# Shaping a helical minibinder against a DUF7674 protein

The target is a DUF7674 domain-containing protein from Bacteroidota, and the sequence shown may be just one domain of it. Its site is a mostly helical surface where hydrophobic side chains lie among polar and charged ones.

Target sequence: MRNQVKTASSKAIQFAEITKNLIRKGNIARAKRCLGIAEQMLKSGNAETKNAISNIYVFSVSTFMEIHKCTIANLFPPMLRKEYIAQVNASGV

The binder has 67 residues and meets the site with two helices.

Starting design: SKEREREIARVIPLIEENSKLFIKLVVLHAALMKTDKPLAKAVGKIVNALGKIVRKLRKRLRELRAQ

Predicted starting complex, target first:
Amino acid sequence: MRNQVKTASSKAIQFAEITKNLIRKGNIARAKRCLGIAEQMLKSGNAETKNAISNIYVFSVSTFMEIHKCTIANLFPPMLRKEYIAQVNASGV
Amino acid sequence: SKEREREIARVIPLIEENSKLFIKLVVLHAALMKTDKPLAKAVGKIVNALGKIVRKLRKRLRELRAQ
């Protein structure tokens, strides 16, 4: 029996795809609302949720934004941006 | 400029394919942490190695665009 649909990981994958599709369509207002929801999940979620937002959502959305030359500094709320910077600087600085 | 754009065009698909694989392995690792911790440890090493590859490719892309 497959209950993987309810995991924090599967939710983060789906939410990242929704956010990326909104950016592709140029619907920046709704994309920002999605980023705000992810910000609150990173802020107040349990450990599983925080890990999924960090390792899946931020990773996936920031990869997309870099490929498509989106201005990450203008779109990410503070905690998501801190996580993105940490991921970019993972080389130990 | 023409050679730089060719290199960008090569790097982007590598980022896309390796980032997709990375996410799948993160999901697998999370599931294994619940059911088989020794296997999760082995998969975690692969996740870390692939993360380094993707980070290096993303750094390369940023460098190419800054030239």
């Amino acid at each position: 029996m497959r209950n993987q649909v309810k995991t924090a990981s599967s939710k983060a994958i789906q939410f990242a795809e929704i956010t990326k599709n909104l950016i592709r369509k140029g619907n920046i207002a709704r994309a920002k609302r999605c980023l705000g929801i992810a910000e609150q999940m990173l802020k107040s979620g349990n450990a599983e949720t925080k890990n999924a937002i960090s390792n899946i959502y931020v990773f996936s959305v920031s990869t997309f934004m870099e490929i498509h030359k989106c201005t990450i500094a203008n779109l990410f709320p503070p905690m998501l941006r801190k996580e993105y910077i940490a991921q970019v600087n993972a080389s130990g600085v | 400029s023409k050679e730089r754009e060719r290199e960008i065009a090569r790097v982007i698909p590598l980022i896309e394919e390796n980032s997709k694989l990375f996410i799948k392995l993160v999901v697998l690792h999370a599931a294994l942490m619940k059911t088989d911790k020794p296997l999760a440890k082995a998969v975690g090493k692969i996740v870390n190695a692939l993360g380094k590859i993707v980070r290096k490719l993303r750094k390369r892309l940023r460098e190419l665009r800054a030239q």

Every structure and effect described here comes from a computed prediction of the complex, not from measurement. Each round alters the current lead, the best design so far. Residues and positions are the binder's unless marked as the target's.

## Contacts with target F59, I67 and K69

The first round changes K to P at position 2 and S to A at position 19, both in helix 1. K2 has no steady target contact, while S19 rests against target F59. Is this variant predicted to bind more strongly or more weakly than the starting design?

More strongly, and it becomes the current lead. P2 makes no lasting contact, and A19 still meets target F59. Nonpolar, helix-favoring alanine plausibly suits the ring better than serine does, though the two substitutions are not tested separately.

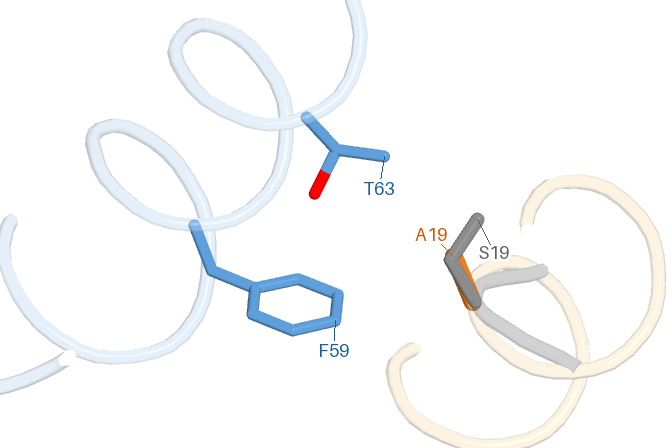
S to A at position 19, with the old side chain gray, the new one orange, and target F59 and T63 blue. The close-ups each come from a single predicted structure, whose polar contacts are dashed; some don't hold up in repeat predictions, and the text doesn't count them.

In helix 2, R65 hydrogen-bonds to the backbone of target E66 and I67 and lies against target K69, another positive residue. Does R to Y at position 65 gain or lose predicted affinity?

It gains predicted affinity, and Y65 is carried forward. Tyrosine keeps the bond to target I67 and the contact with target K69, while R62 now also leans on target E66. Relief of charge repulsion, with packing preserved, is the likely benefit.

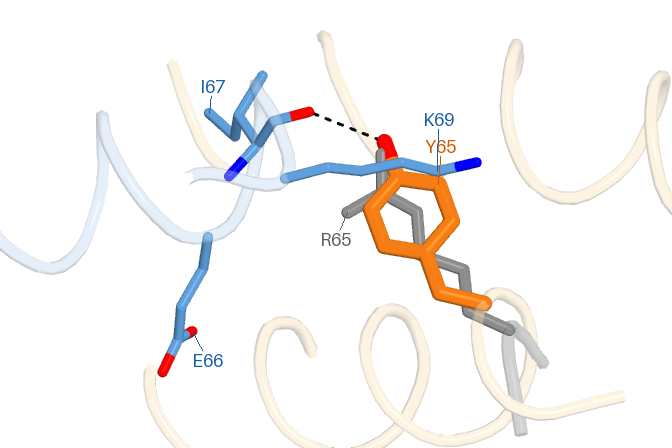
R to Y at position 65, beside target E66, I67 and K69.

In helix 1, I12 sits against target I67. Does I to Y at position 12 leave the modelled affinity intact?

No, modelled affinity drops sharply, so I12 stays. Y12 still touches target I67, so the contacts alone do not explain the loss. The large ring may fit poorly where a compact aliphatic side chain sat.

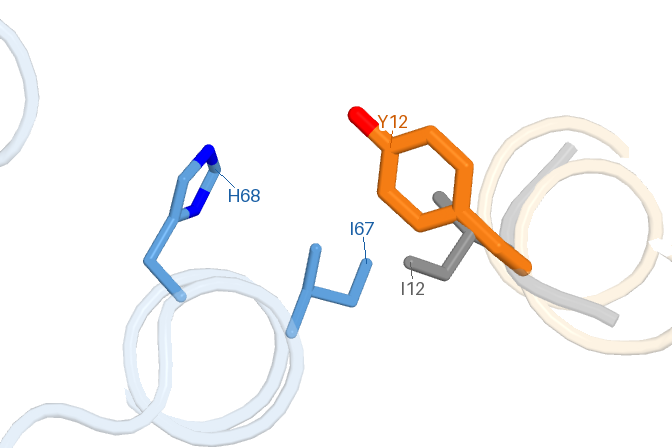
I to Y at position 12, near target I67 and H68.

This round alters helix 2: K to S at position 52, R to T at position 58 and Y to Q at position 65. K52 has no steady partner, R58 bonds with target S62, T63 and E66, and Y65 engages target I67 and K69. Would these substitutions help or hurt the predicted interaction?

They hurt it, and none is kept. S52 hydrogen-bonds to the backbone of target S91, but T58 only rests on target E66, and Q65 touches target K69 without the backbone bond. R55 changes partners, and A19 and I23 leave target F59. Lost polar bonds may contribute, but no single substitution can be blamed.

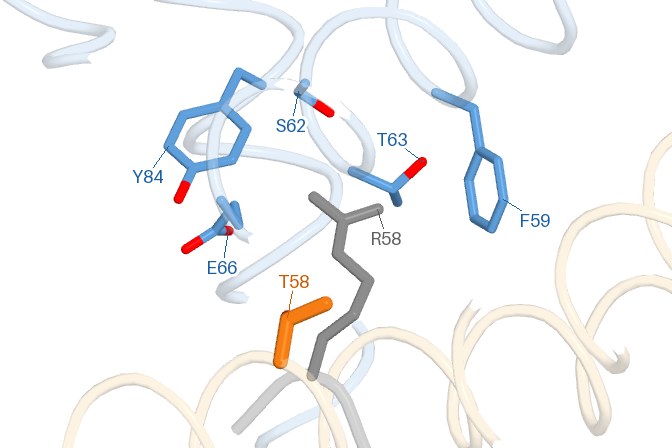
R to T at position 58, with target F59, S62, T63, E66 and Y84.

## Around target S9 and E66

Next come V to M at position 27 and R to Y at position 62. V27 in helix 1 touches target S9, and R62 in helix 2 forms a salt bridge with target E66. Is the variant a stronger or weaker predicted binder than the current lead?

Weaker, so both are set aside. M27 reaches target I13 as well as target S9, but Y62 finds no steady contact. The lost salt bridge is a reasonable suspect, although methionine could also carry a cost.

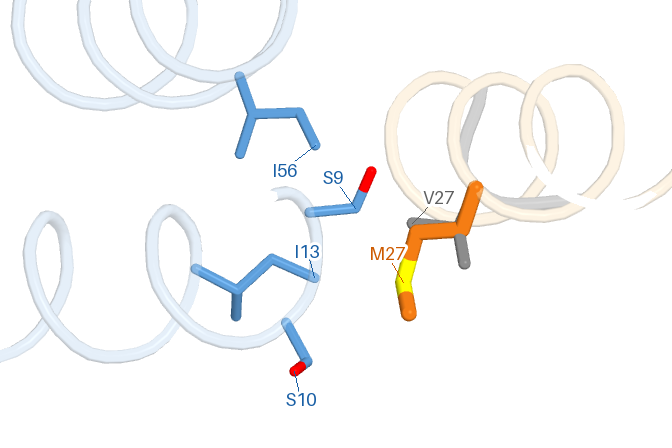
V to M at position 27, among target S9, S10, I13 and I56.

R58 hydrogen-bonds to target S62 and T63 and pairs with the charge of target E66. Is R to S at position 58 expected to gain or lose affinity?

Neither: predicted affinity is about conserved, and the current lead stands. S58 only grazes target T63 and E66, while R55 leaves target A90 to bond with target S62 and E66. A19 and I23 lose target F59, and I23 gains target I56. New contacts apparently offset the lost ones.

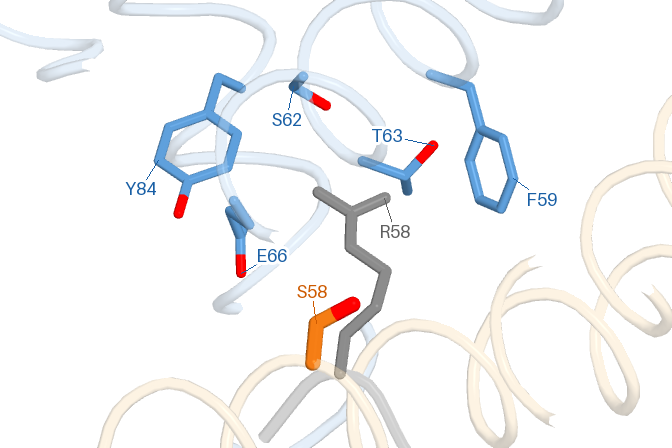
R to S at position 58, with target F59, S62, T63, E66 and Y84.

## Target F59 and its surroundings

This round combines F to W at position 22 with Y to K at position 65. F22 in helix 1 lies against target F59, while Y65 bonds to the backbone of target I67 and touches target K69. Does the pair leave predicted affinity intact?

No, it falls steeply, and neither is kept. W22 still meets target F59, but V26 loses target I56. K65 bonds to the backbone of target E66 and I67 and lies against target K69. Extra bulk at position 22, renewed positive charge at position 65, or both could be responsible.

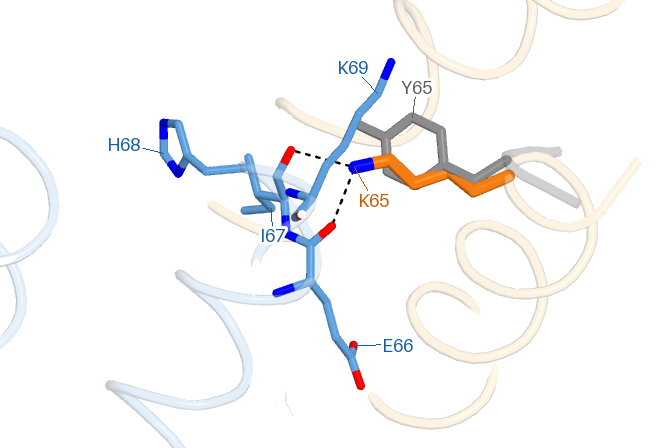
Y to K at position 65, beside target E66, I67, H68 and K69.

I23 in helix 1 nestles against target I13 and F59. Would I to V at position 23 help or hurt the modelled interaction?

Neither, really, and I23 remains. Valine reaches both of the same residues, which suggests that a slightly smaller branched side chain is enough.

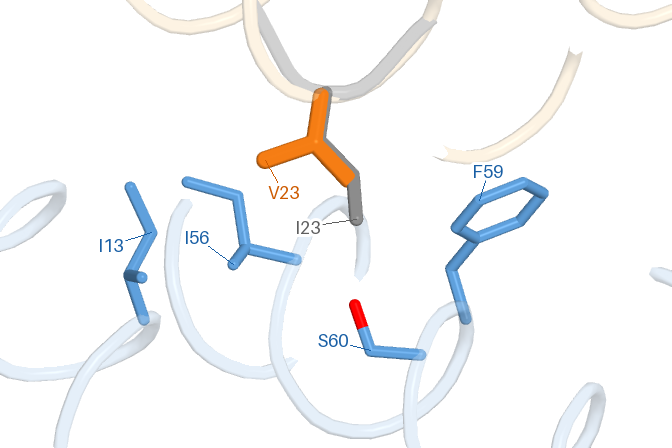
I to V at position 23, among target I13, I56, F59 and S60.

Now A to I at position 19 joins I to V at position 23 and R to S at position 58. A19 touches target F59, I23 touches target I13 and F59, and R58 bonds with target S62, T63 and E66. Is predicted binding stronger or weaker?

Far weaker, so the current lead holds. I19 meets target T63 instead of target F59, V23 keeps only target I13, S58 hydrogen-bonds to target E66, and R55 changes partners. The substitutions at 23 and 58 are each tolerated alone, so crowding by I19 is the likeliest cause, though a combined effect is possible.

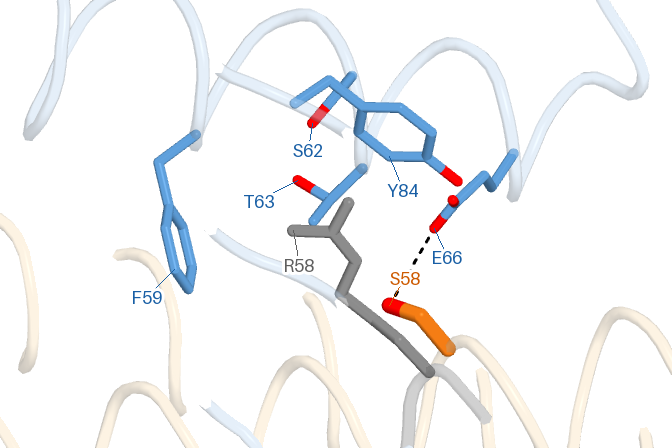
R to S at position 58, shown with target F59, S62, T63, E66 and Y84.

Another round makes F to R at position 22, A to K at position 42 and G to S at position 51. F22 rests on target F59, while A42 and G51 in helix 2 have no steady target contact. Does the variant gain or lose computed affinity?

It gains computed affinity, and all three enter the current lead. R22 still lies against target F59 and adds hydrogen bonds to the side chain and backbone of target N55. K42 and S51 make no lasting contact. Arginine's long stem and polar tip may suit this mixed patch, but the round cannot apportion credit.

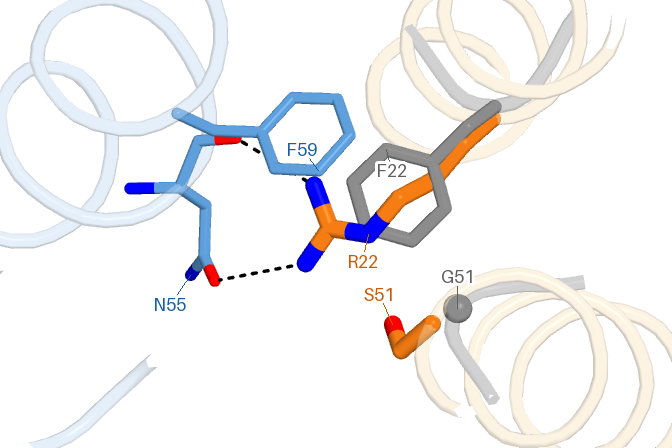
F to R at position 22 and G to S at position 51, with target N55 and F59.

## The patches at target V88 and I67

R55 in helix 2 lies across target V88 and A90. Does R to Y at position 55 leave predicted affinity intact?

Yes, it is about unchanged, and R55 stays. Y55 touches target F59, Q87, V88 and S91 and hydrogen-bonds to target Q87. K59 also reaches target V93, and Y65 settles against target I67. The contacts do not explain why this broader footprint brings no gain.

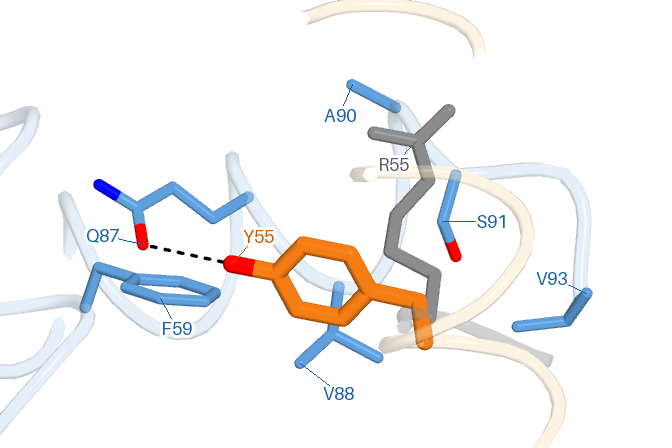
R to Y at position 55, among target F59, Q87, V88, A90, S91 and V93.

I12 makes a hydrophobic contact with target I67. Would I to V at position 12 help or hurt the predicted interaction?

Neither, so I12 is retained. V12 keeps the contact, and Y65 also presses on target I67. Set beside the tyrosine result, this suggests that position 12 accepts trimming more readily than enlargement.

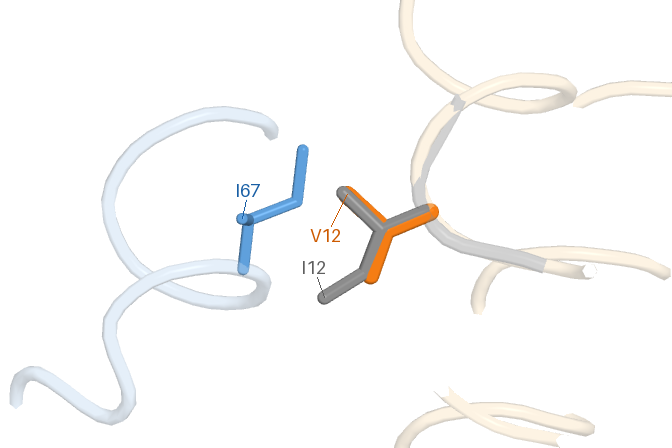
I to V at position 12, against target I67.

## Polar partners from target N55 to K69

This round makes R to F at position 22 and K to A at position 42, leaving S51 in place. R22 bonds to target N55 and touches target F59, whereas K42 has no steady partner. Is the variant predicted to be a stronger or weaker binder?

Weaker, so R22 and K42 stay. F22 keeps target F59 but loses the bonds to target N55, and A42 makes no lasting contact. At least one of R22 and K42 therefore matters, more plausibly R22 because it sits at the interface.

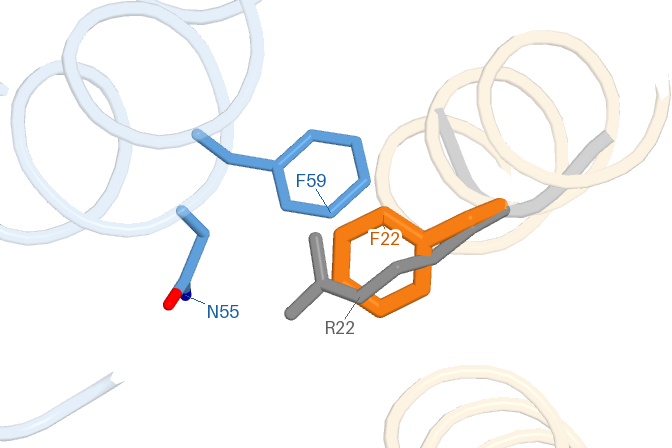
R to F at position 22, with target N55 and F59.

R58 lies against target S62, T63 and E66, hydrogen-bonding to the first two and forming a salt bridge with the third. Does R to N at position 58 gain or lose modelled affinity?

Neither, and the current lead is unchanged. N58 bonds to target T63 and touches target E66. The binder shifts: A19 and I23 leave target F59 and R55 leaves target V88, while I23, S51 and K52 meet target I56, F59 and S91, respectively. Again, rearrangement seems to make up for the missing arginine.

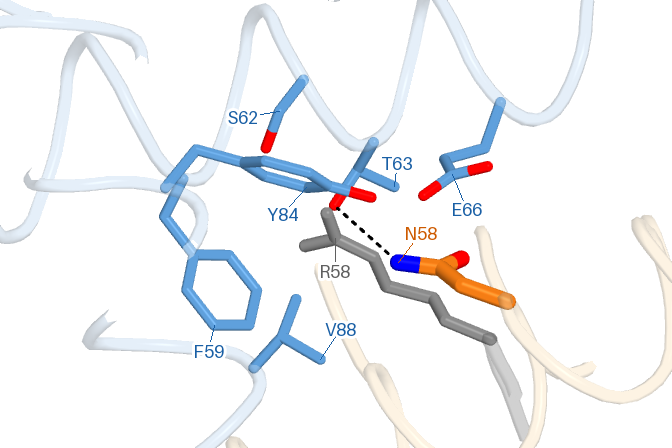
R to N at position 58, with target F59, S62, T63, E66, Y84 and V88.

Here I to E at position 12 comes with E to V at position 16 and Y to W at position 65. I12 rests on target I67, E16 just brushes it, and Y65 bonds to its backbone while touching target K69. Is predicted affinity left intact?

No, it drops, and none is kept. E12 still touches target I67 and V16 still skims it, while W65 keeps target K69 but lacks the backbone bond. R4 no longer sits near the like charge of target K69. Placing a charge against isoleucine and losing the hydrogen bond are both plausible costs.

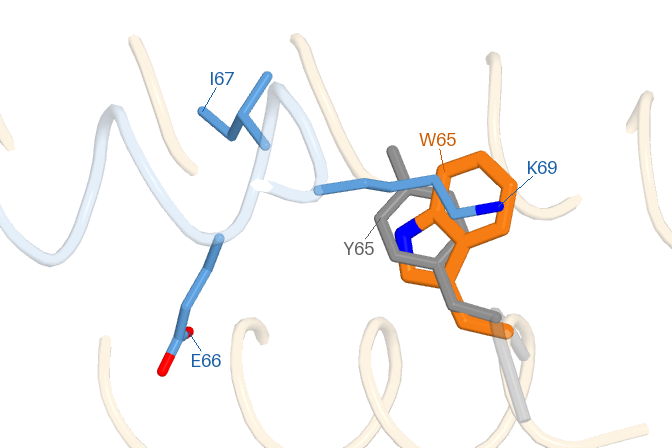
Y to W at position 65, beside target E66, I67 and K69.

R22 spans target F59 and N55, hydrogen-bonding to the latter. Would R to H at position 22 help or hurt the computed interaction?

Neither, really, and R22 stays. H22 keeps target F59 without bonding to target N55. Elsewhere, V27 meets target S9, K34 forms a salt bridge with target E48, and R58 stops pressing on target S62. The bonds to target N55 thus look replaceable, and polarity at position 22 may matter more.

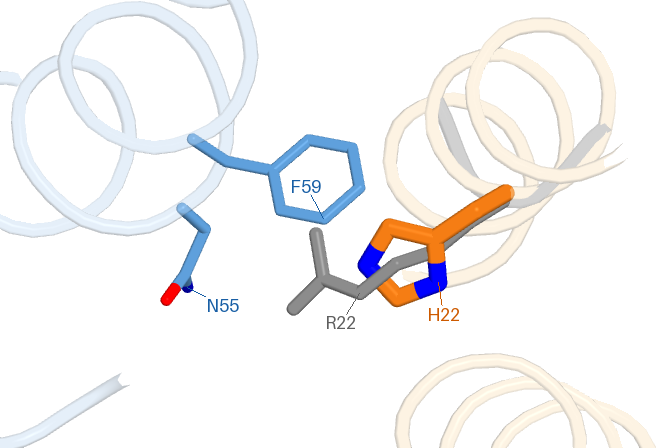
R to H at position 22, with target N55 and F59.

## The whole interface

The best design carries P2, A19, R22, K42, S51 and Y65. It is predicted to bind far better than the starting design, and its interface is modelled with confidence.

Best design: SPEREREIARVIPLIEENAKLRIKLVVLHAALMKTDKPLAKKVGKIVNALSKIVRKLRKRLRELYAQ

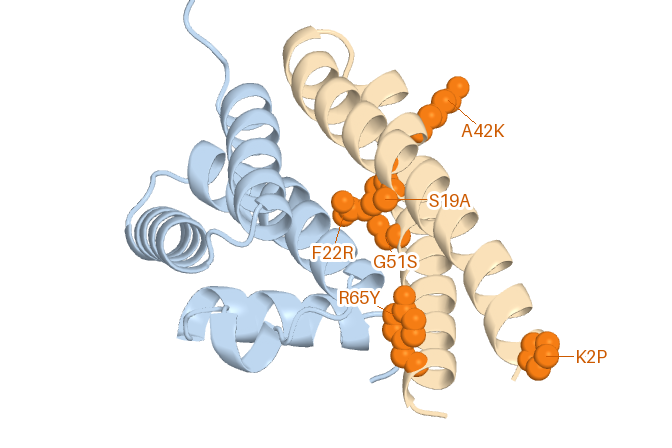
The whole complex, with the target pale blue, the binder pale orange, and side chains that differ from the start as orange spheres.

The predictions favor nonpolar cover for two hydrophobic target residues: A19, I23 and V54 against target F59, and I12 and L61 against target I67. V26 adds contact with target I56. Position 19 appears to need a small side chain, while positions 12 and 23 accept isoleucine or valine.

Around that core, they favor a polar side chain at position 22 that can still lie on target F59, such as arginine or histidine, and tyrosine at position 65, which bonds to the target backbone without repelling target K69. R62, paired with target E66, seems worth keeping. Position 55 tolerates tyrosine and position 58 tolerates serine or asparagine, without predicted gain.

The clearest thing to avoid is tyrosine at position 12. On the less direct evidence of combined substitutions, the predictions also disfavor bulk at position 19, charge at position 12, tryptophan at position 22, and lysine, glutamine or tryptophan in place of Y65.